# Tuning a Minibinder Against a Bacterial Monooxygenase

Target, an antibiotic biosynthesis monooxygenase or one domain of it: MKTILAAACLTLSCAVHAKDTAEQPEPQDMVVEIYRIAPGKHREFLEAIARFDEVNRLAGLPPRQLYVHQEGASWDFMLIQPARTPDDKRAALDAAWDKLKLPSGPDYFFSFRSMIAEHTDTFVGGPTSAAAYLARAKPKDPE

Starting binder, a 91-residue miniprotein: VDPDVDVDKLSDEEIEEIFDEFDRIYEEFKRVKKDPDASRRRKRRVRREYRKIARVVARILRQFMPGVGVDYDDDDDSDMPPWYVQRFWDR

The two are predicted to dock like this:
Amino acid sequence: MKTILAAACLTLSCAVHAKDTAEQPEPQDMVVEIYRIAPGKHREFLEAIARFDEVNRLAGLPPRQLYVHQEGASWDFMLIQPARTPDDKRAALDAAWDKLKLPSGPDYFFSFRSMIAEHTDTFVGGPTSAAAYLARAKPKDPE
Amino acid sequence: VDPDVDVDKLSDEEIEEIFDEFDRIYEEFKRVKKDPDASRRRKRRVRREYRKIARVVARILRQFMPGVGVDYDDDDDSDMPPWYVQRFWDR
């Protein structure tokens, strides 16, 4: 029962004080997309993302989070978005897409890919904190 | 198609081949599903092939479609591909 448990209680005391039940919220499932853009295509790519974000706005969904590279590893843009579309937003997305008359289909898919030199997707949970993650992941720890 | 393929490493040519294969398999699945003379074994085989390629197509499309969730439930009994796959093909 230990000072570790007491210390955890102290660090969580503000968080526990803010809620009425014991459990920490589950981190949101997210996708982190990292793009390196083909030469000369950066503006066109961002314009496409902005149009996709407008679909989200019309459906009542947040835009993708955008991070622009400054220094470090070789990439141009990092985009973060929820991994799941809420079931009750599917019709609104469909209507927004029709309203904005966005292109679709294989020819558009390949046109969009032509702007991209490299692309990775990583599925994550978050945002979260080390303390919240430890509290939720709780090993069996009767120590 | 390999259901576990790393879709981020596919070339445009490979993706086009997967899309063409999906189109053929999806049409066959719809046809066989409604065929009163097709055996249960054939219907199950075609459905299984369709679901394998539909999952790959869904993963390919998820990163390029607005508001698309990446959640594909393998236990879903729906005979339809995910909503965003259907929308892509209905356009």
């Amino acid at each position: 029962m230990k000072t570790i448990l007491a210390a955890a209680c102290l660090t969580l005391s503000c968080a526990v004080h803010a809620k009425d039940t014991a459990e920490q919220p589950e981190p949101q499932d997210m996708v982190v997309e990292i793009y390196r853009i083909a030469p000369g295509k950066h503006r066109e790519f961002l314009e496409a993302i902005a149009r996709f974000d407008e679909v989200n706005r019309l459906a009542g969904l947040p835009p993708r989070q955008l991070y622009v590279h400054q220094e470090g590893a070789s990439w141009d843009f990092m985009l973060i978005q929820p991994a799941r579309t809420p079931d009750d937003k599917r019709a609104a997305l469909d209507a927004a897409w029709d309203k904005l008359k966005l292109p679709s289909g294989p020819d558009y898919f390949f046109s969009f890919r032509s702007m991209i030199a490299e692309h990775t997707d990583t599925f994550v949970g978050g945002p979260t904190s080390a303390a919240a993650y430890l509290a939720r992941a709780k090993p069996k720890d009767p120590e | 198609v390999d259901p576990d393929v790393d879709v981020d490493k596919l070339s445009d040519e490979e993706i086009e081949e997967i899309f063409d294969e999906f189109d053929r398999i999806y049409e066959e699945f719809k046809r066989v599903k409604k065929d009163p003379d097709a055996s249960r074994r054939r219907k199950r085989r075609v459905r299984r092939e369709y679901r394998k390629i539909a999952r790959v197509v869904a993963r390919i499309l998820r990163q390029f479609m607005p508001g698309v969730g990446v959640d594909y439930d393998d236990d879903d009994d729906s005979d339809m591909p995910p909503w965003y796959v259907q929308r892509f093909w209905d356009r």

The site spans helices and strands of the target. One helix displays Phe109, Phe110, Phe112 and Arg113, another carries Arg90, Leu93, Asp94, Trp97 and Asp98, and a strand contributes His119, Asp121 and Phe123. The binder meets this mixed greasy and charged surface with three helices and their flanking loops. All structures and binding effects described here come from computation rather than measurement.

## 1. Pro66→Lys

Pro66→Lys is expected to leave binding about as it is. In this binder loop, both proline and lysine lie against target Phe52, the lysine presumably through its hydrocarbon stem. Elsewhere, binder Leu10 loses its backbone hydrogen bond to target Arg113. The starting design is retained.

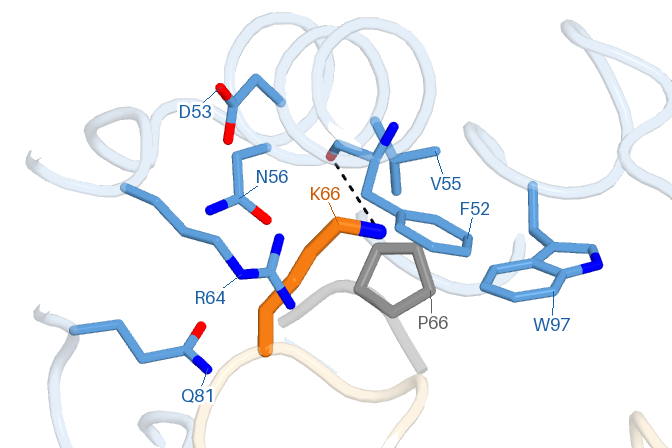
Pro66→Lys near target Phe52, Arg64 and Trp97, with the old binder overlaid on the new pose, the old side chain gray, the new one orange and target residues blue. Each close-up shows one of several predicted models, with close polar atoms joined by dashes; some don't hold up in repeat predictions, and the text doesn't count them.

## 2. Arg87→Ile

If the binder undergoes Arg87→Ile, the complex is predicted to form about as readily. Arginine, in the third helix, makes salt bridges with target Asp94 and Asp98 and rests on Trp97, whereas isoleucine only touches Asp94. New contacts from binder Gln63 and Pro66 may compensate, or the salt bridges may contribute little. Arginine stays.

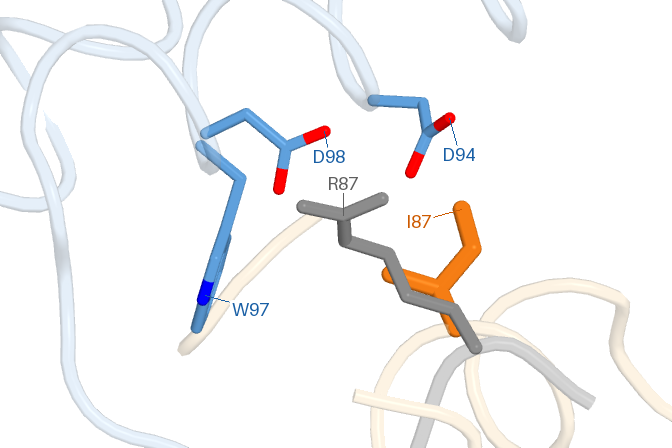
Arg87→Ile beside target Asp94, Trp97 and Asp98.

## 3. Leu61→Phe

Once Leu61→Phe is introduced, the modelled interaction weakens. Leucine, in the binder's second helix, sits against target Phe109, but the new ring only grazes it. A larger, flatter side chain apparently fits this space less well, and the mutation is dropped.

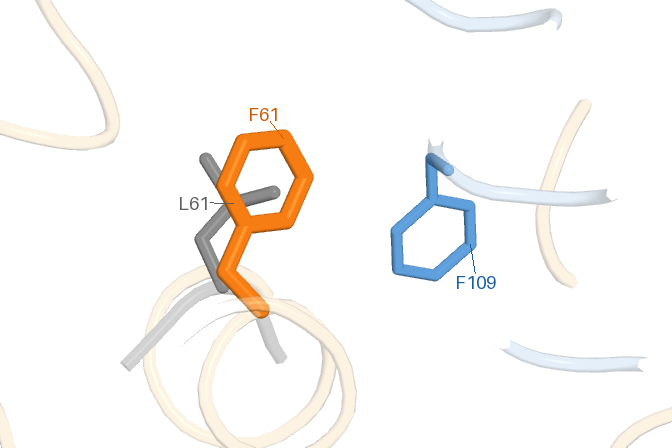
Leu61→Phe beside target Phe109.

## 4. Asp12→Gly

Compared with the best design so far, Asp12→Gly is predicted to reduce affinity. Aspartate, in the binder's first helix, touches target Phe110 and forms a salt bridge with Arg113. The mutant cannot be placed confidently, so its contacts are uncertain. Glycine has no side chain to pair with the arginine and may also loosen the helix. Aspartate is kept.

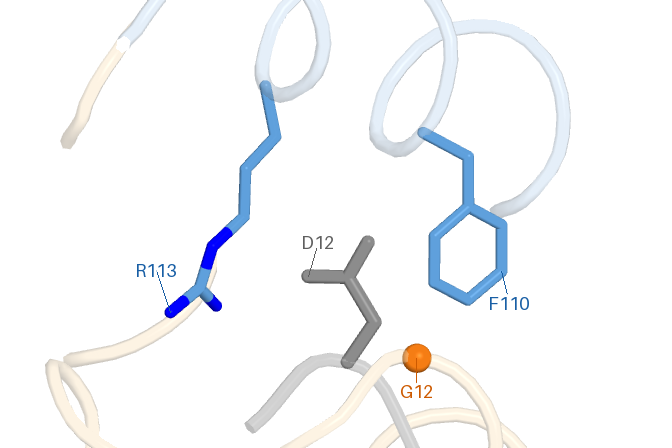
Asp12→Gly with target Phe110 and Arg113.

## 5. Ile60→Leu

Versus the best design so far, the Ile60→Leu mutant is predicted to bind better. Both isomers contact target Phe109 from the second helix, and binder Pro66 gains a contact with target Gln81. These small differences do not clearly explain the gain, though leucine generally suits a helix better and may fit the ring more comfortably. This mutant becomes the best design so far.

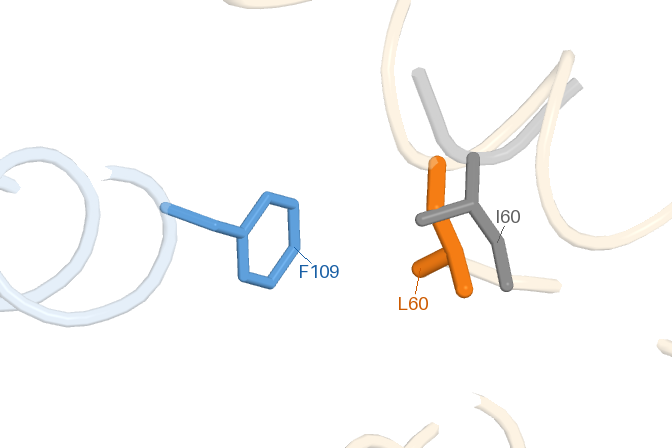
Ile60→Leu beside target Phe109.

## 6. Phe88→Met

Phe88→Met is expected to weaken binding. Both residues, in the binder's third helix, lie against target Ser104 and Gly105, but the mutant loses the backbone hydrogen bond to Gly105. A rigid ring may hold this stretch against the target loop better than flexible methionine does. Salt bridges gained elsewhere do not make up the difference, and phenylalanine stays.

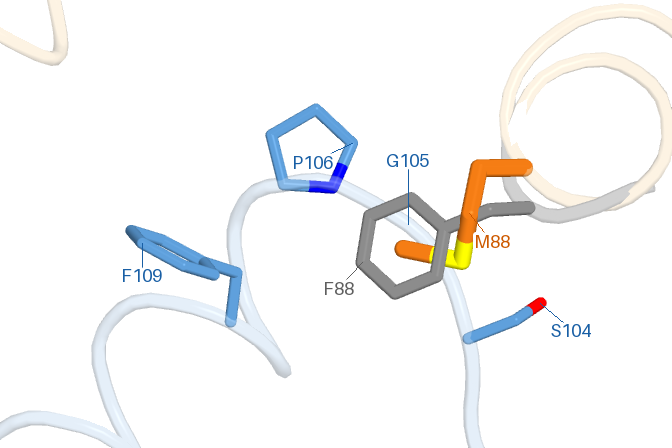
Phe88→Met near target Ser104, Gly105, Pro106 and Phe109.

## 7. Ile15→Val

With Ile15→Val, the complex is predicted to form about as readily. The shorter valine, in the binder's first helix, no longer reaches target Arg113 but still meets Phe109 and Phe110. Covering these rings seems to be the position's main role. The mutation is not carried forward.

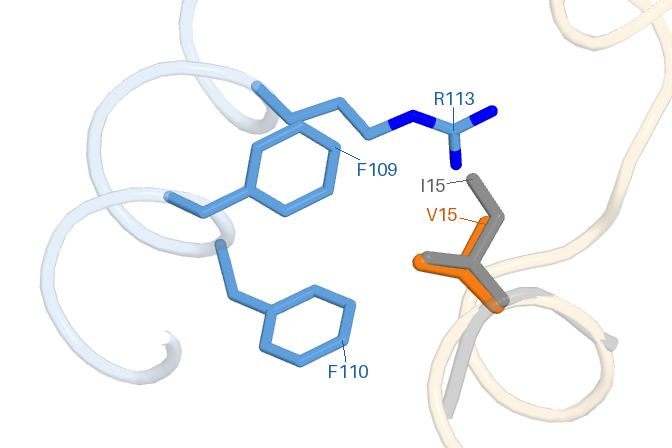
Ile15→Val with target Phe109, Phe110 and Arg113.

## 8. Leu60→Lys

Once Leu60→Lys is introduced, the computed interaction weakens sharply. Lysine still touches target Phe109, but it brings a positive charge close to target Arg113. Repulsion, together with the cost of placing a charge on a greasy surface, probably explains why it fares so much worse than leucine, which remains in place.

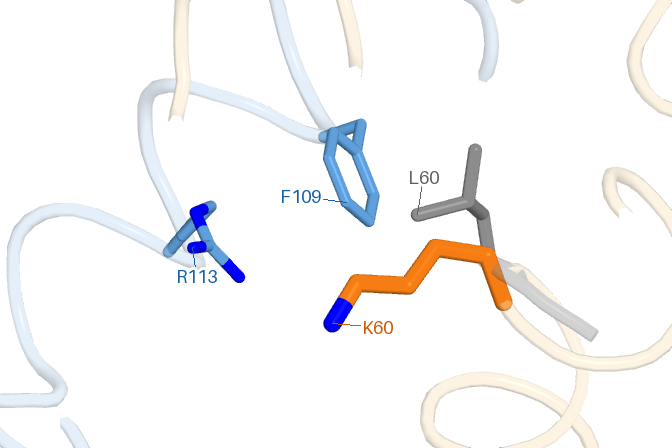
Leu60→Lys beside target Phe109 and Arg113.

## 9. Phe88→Tyr

Phe88→Tyr is predicted to roughly preserve the affinity of the best design so far. Like phenylalanine, tyrosine rests on target Ser104 and Gly105, and the residue makes a hydrogen bond to the Gly105 backbone. Read alongside the methionine mutant, this suggests that an aromatic ring helps maintain the contact. The added hydroxyl brings no clear benefit, so phenylalanine stays.

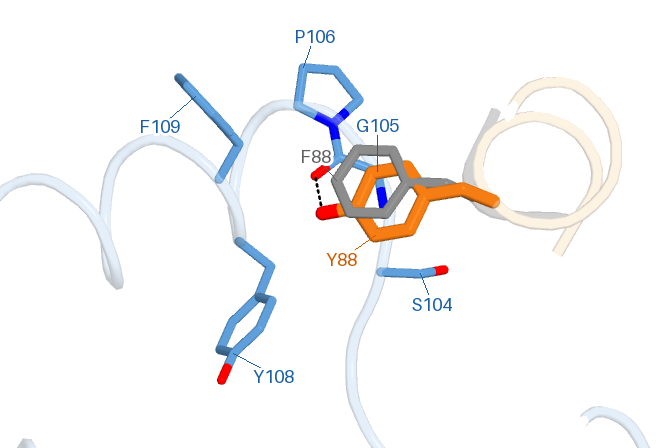
Phe88→Tyr near target Ser104, Gly105, Pro106 and Phe109.

## 10. Arg87→Lys

The Arg87→Lys mutant is expected to bind about as well as the best design so far. Lysine reproduces arginine's salt bridges with target Asp94 and Asp98 and its contact with Trp97. Since uncharged isoleucine is also tolerated here, the position appears permissive. Arginine is retained.

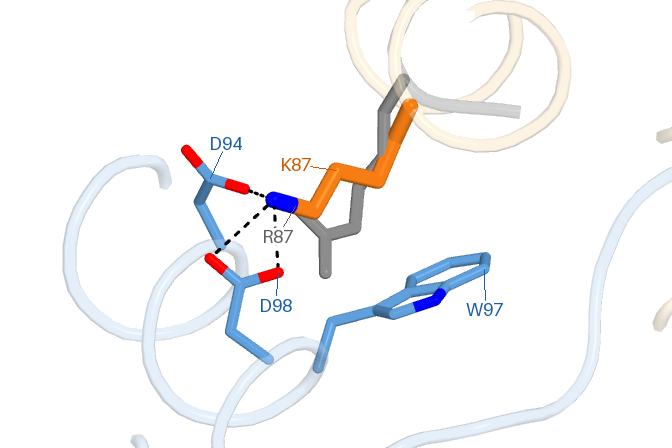
Arg87→Lys beside target Asp94, Trp97 and Asp98.

## 11. Arg62→His

Arg62→His is expected to leave binding essentially unchanged. Arginine, in the binder's second helix, lies against target Asp121 and Phe123 and forms a salt bridge with the aspartate. Histidine offers only a hydrogen bond to Asp121, yet this polar link seems sufficient. The mutation is not adopted.

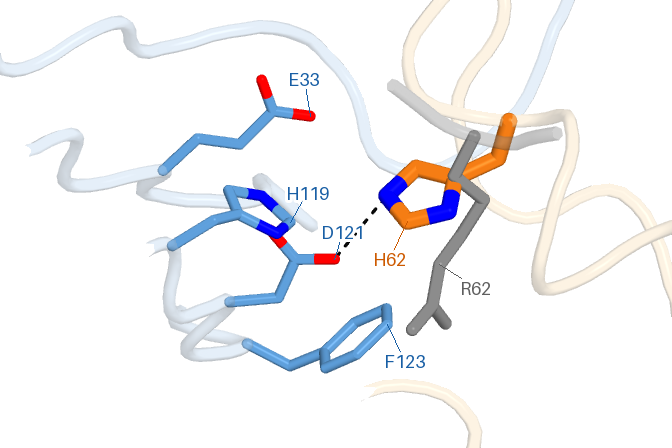
Arg62→His near target His119, Asp121 and Phe123.

## 12. Gly67→Leu

If the binder undergoes Gly67→Leu, the complex is predicted to form about as readily. The loop glycine makes backbone hydrogen bonds to target Gln81 and Thr85. Leucine loses these and merely brushes target Arg64 and Gln81, which suggests that this part of the loop contributes little. Glycine stays.

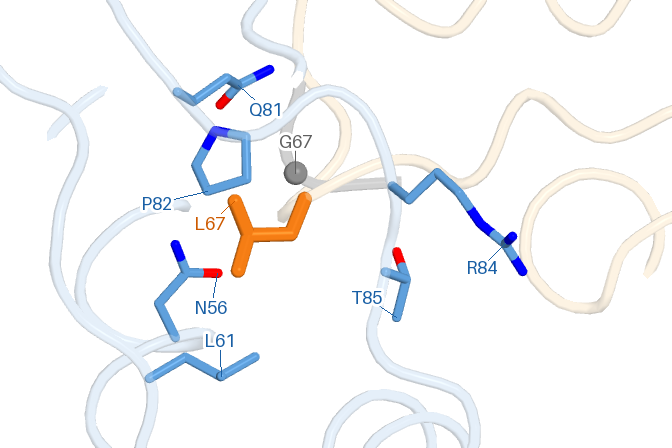
Gly67→Leu near target Gln81, Arg84 and Thr85.

## 13. Gln63→Tyr

Once Gln63→Tyr is introduced, the predicted interaction strengthens greatly. Glutamine, in the binder's second helix, contacts only target Phe112. Tyrosine keeps that contact, adds Tyr35, Phe109, Ile116 and His119, and forms a hydrogen bond with Arg113. It appears to fill a largely aromatic pocket between the target's helix and strands while also satisfying a polar neighbor. This mutant, which retains Leu60, becomes the best design so far.

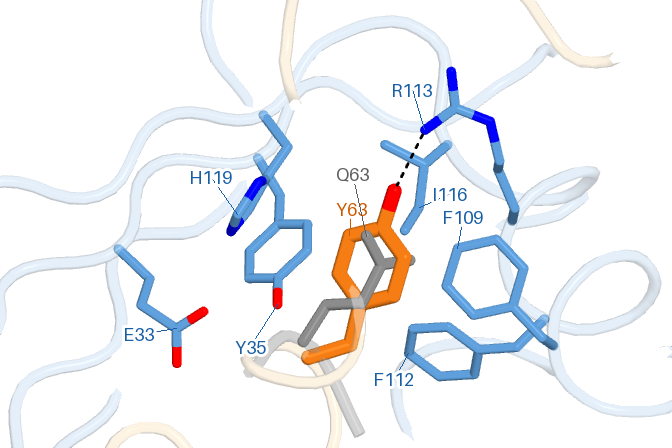
Gln63→Tyr among target Tyr35, Phe109, Phe112, Arg113, Ile116 and His119.

## 14. Trp83→Glu

Compared with the best design so far, Trp83→Glu is predicted to reduce affinity. The tryptophan of the binder's third helix spreads across target Arg90, Leu93 and Asp94. Glutamate finds no lasting contact, even with an arginine nearby. This patch seems to reward a broad ring over a negative charge, and tryptophan is kept.

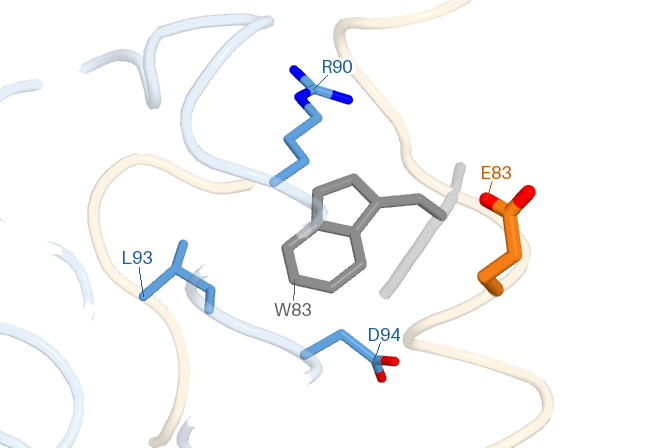
Trp83→Glu with target Arg90, Leu93 and Asp94.

## 15. Phe64→Tyr

Versus the best design so far, the Phe64→Tyr mutant is predicted to bind far worse. Binder Phe64, in the second helix, nestles among target Phe52, Trp97, Tyr108, Phe109 and Phe112, with a backbone hydrogen bond to target Arg64. In the mutant the binder shifts, and the tyrosine meets only target Phe109 and Arg113. Binder Tyr63 also loses target Tyr35, Phe109 and Phe112. The aromatic cluster probably has no room or partner for a hydroxyl. Phenylalanine stays.

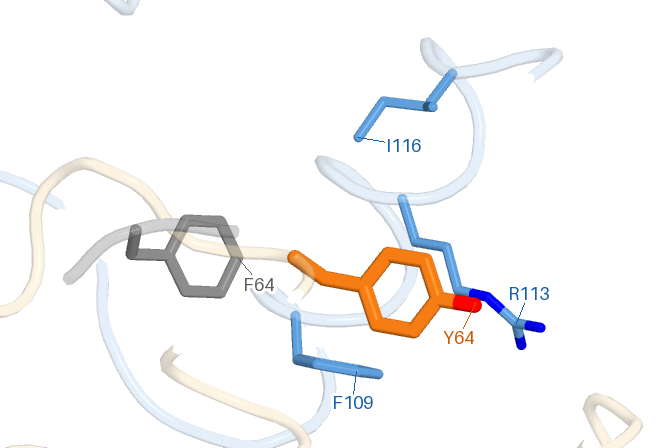
Phe64→Tyr near target Phe109, Arg113 and Ile116, with the old binder overlaid on the new pose.

## 16. Asp8→Ser

Asp8→Ser is expected to weaken binding greatly. In the best design so far, this aspartate in the binder's opening loop forms a hydrogen bond with target His119, whereas serine makes no persistent contact. The binder shifts, and its Tyr63 again leaves target Tyr35, Phe109 and Phe112, moving toward Asp121. The aspartate may help fix the binder's position, although the lost bond alone does not readily explain so large an effect. Aspartate is retained.

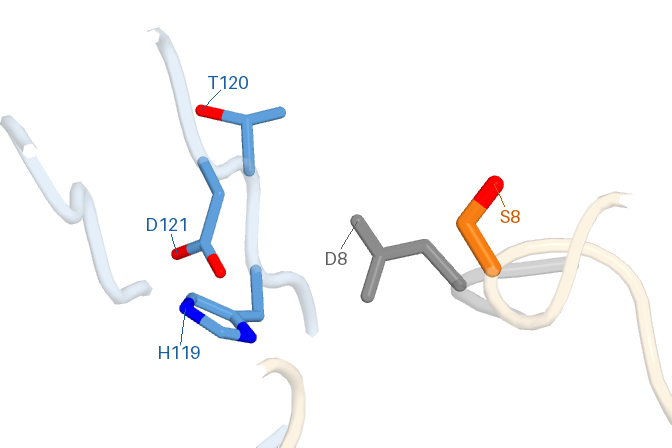
Asp8→Ser near target His119, Thr120 and Asp121.

## The resulting design

The best design overall carries Ile60→Leu and Gln63→Tyr. It is predicted to bind far better than the starting binder, and its interface is modelled with confidence.

Final sequence: VDPDVDVDKLSDEEIEEIFDEFDRIYEEFKRVKKDPDASRRRKRRVRREYRKIARVVARLLRYFMPGVGVDYDDDDDSDMPPWYVQRFWDR

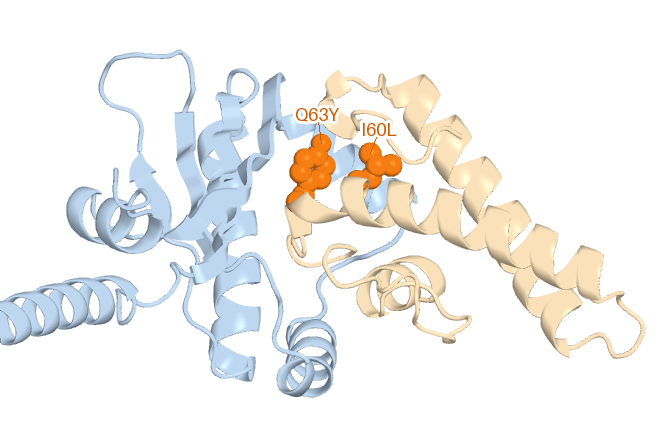
The final complex, with the target pale blue, the binder pale orange and the side chains changed by Ile60→Leu and Gln63→Tyr as orange spheres.

## What this target wants from a binder

The predictions favor close, well-shaped packing around target Phe109 and Phe112. The binder's second helix supplies this with leucines at positions 60 and 61, tyrosine at 63 to reach the pocket by target Tyr35, and phenylalanine at 64 within the aromatic cluster. Isoleucine or valine at binder position 15 covers target Phe109 and Phe110.

Around this core, they favor tryptophan at binder position 83, phenylalanine or tyrosine at 88, and aspartates at 8 and 12, facing target His119 and Arg113 respectively. Binder positions 62, 66, 67 and 87 tolerate the substitutions tried.

The changes to avoid, according to the predictions, are a positive charge at binder position 60, a hydroxyl on the ring at 64, a bulky ring at 61, replacing the rings at 83 and 88 with glutamate and methionine respectively, and trimming away either aspartate.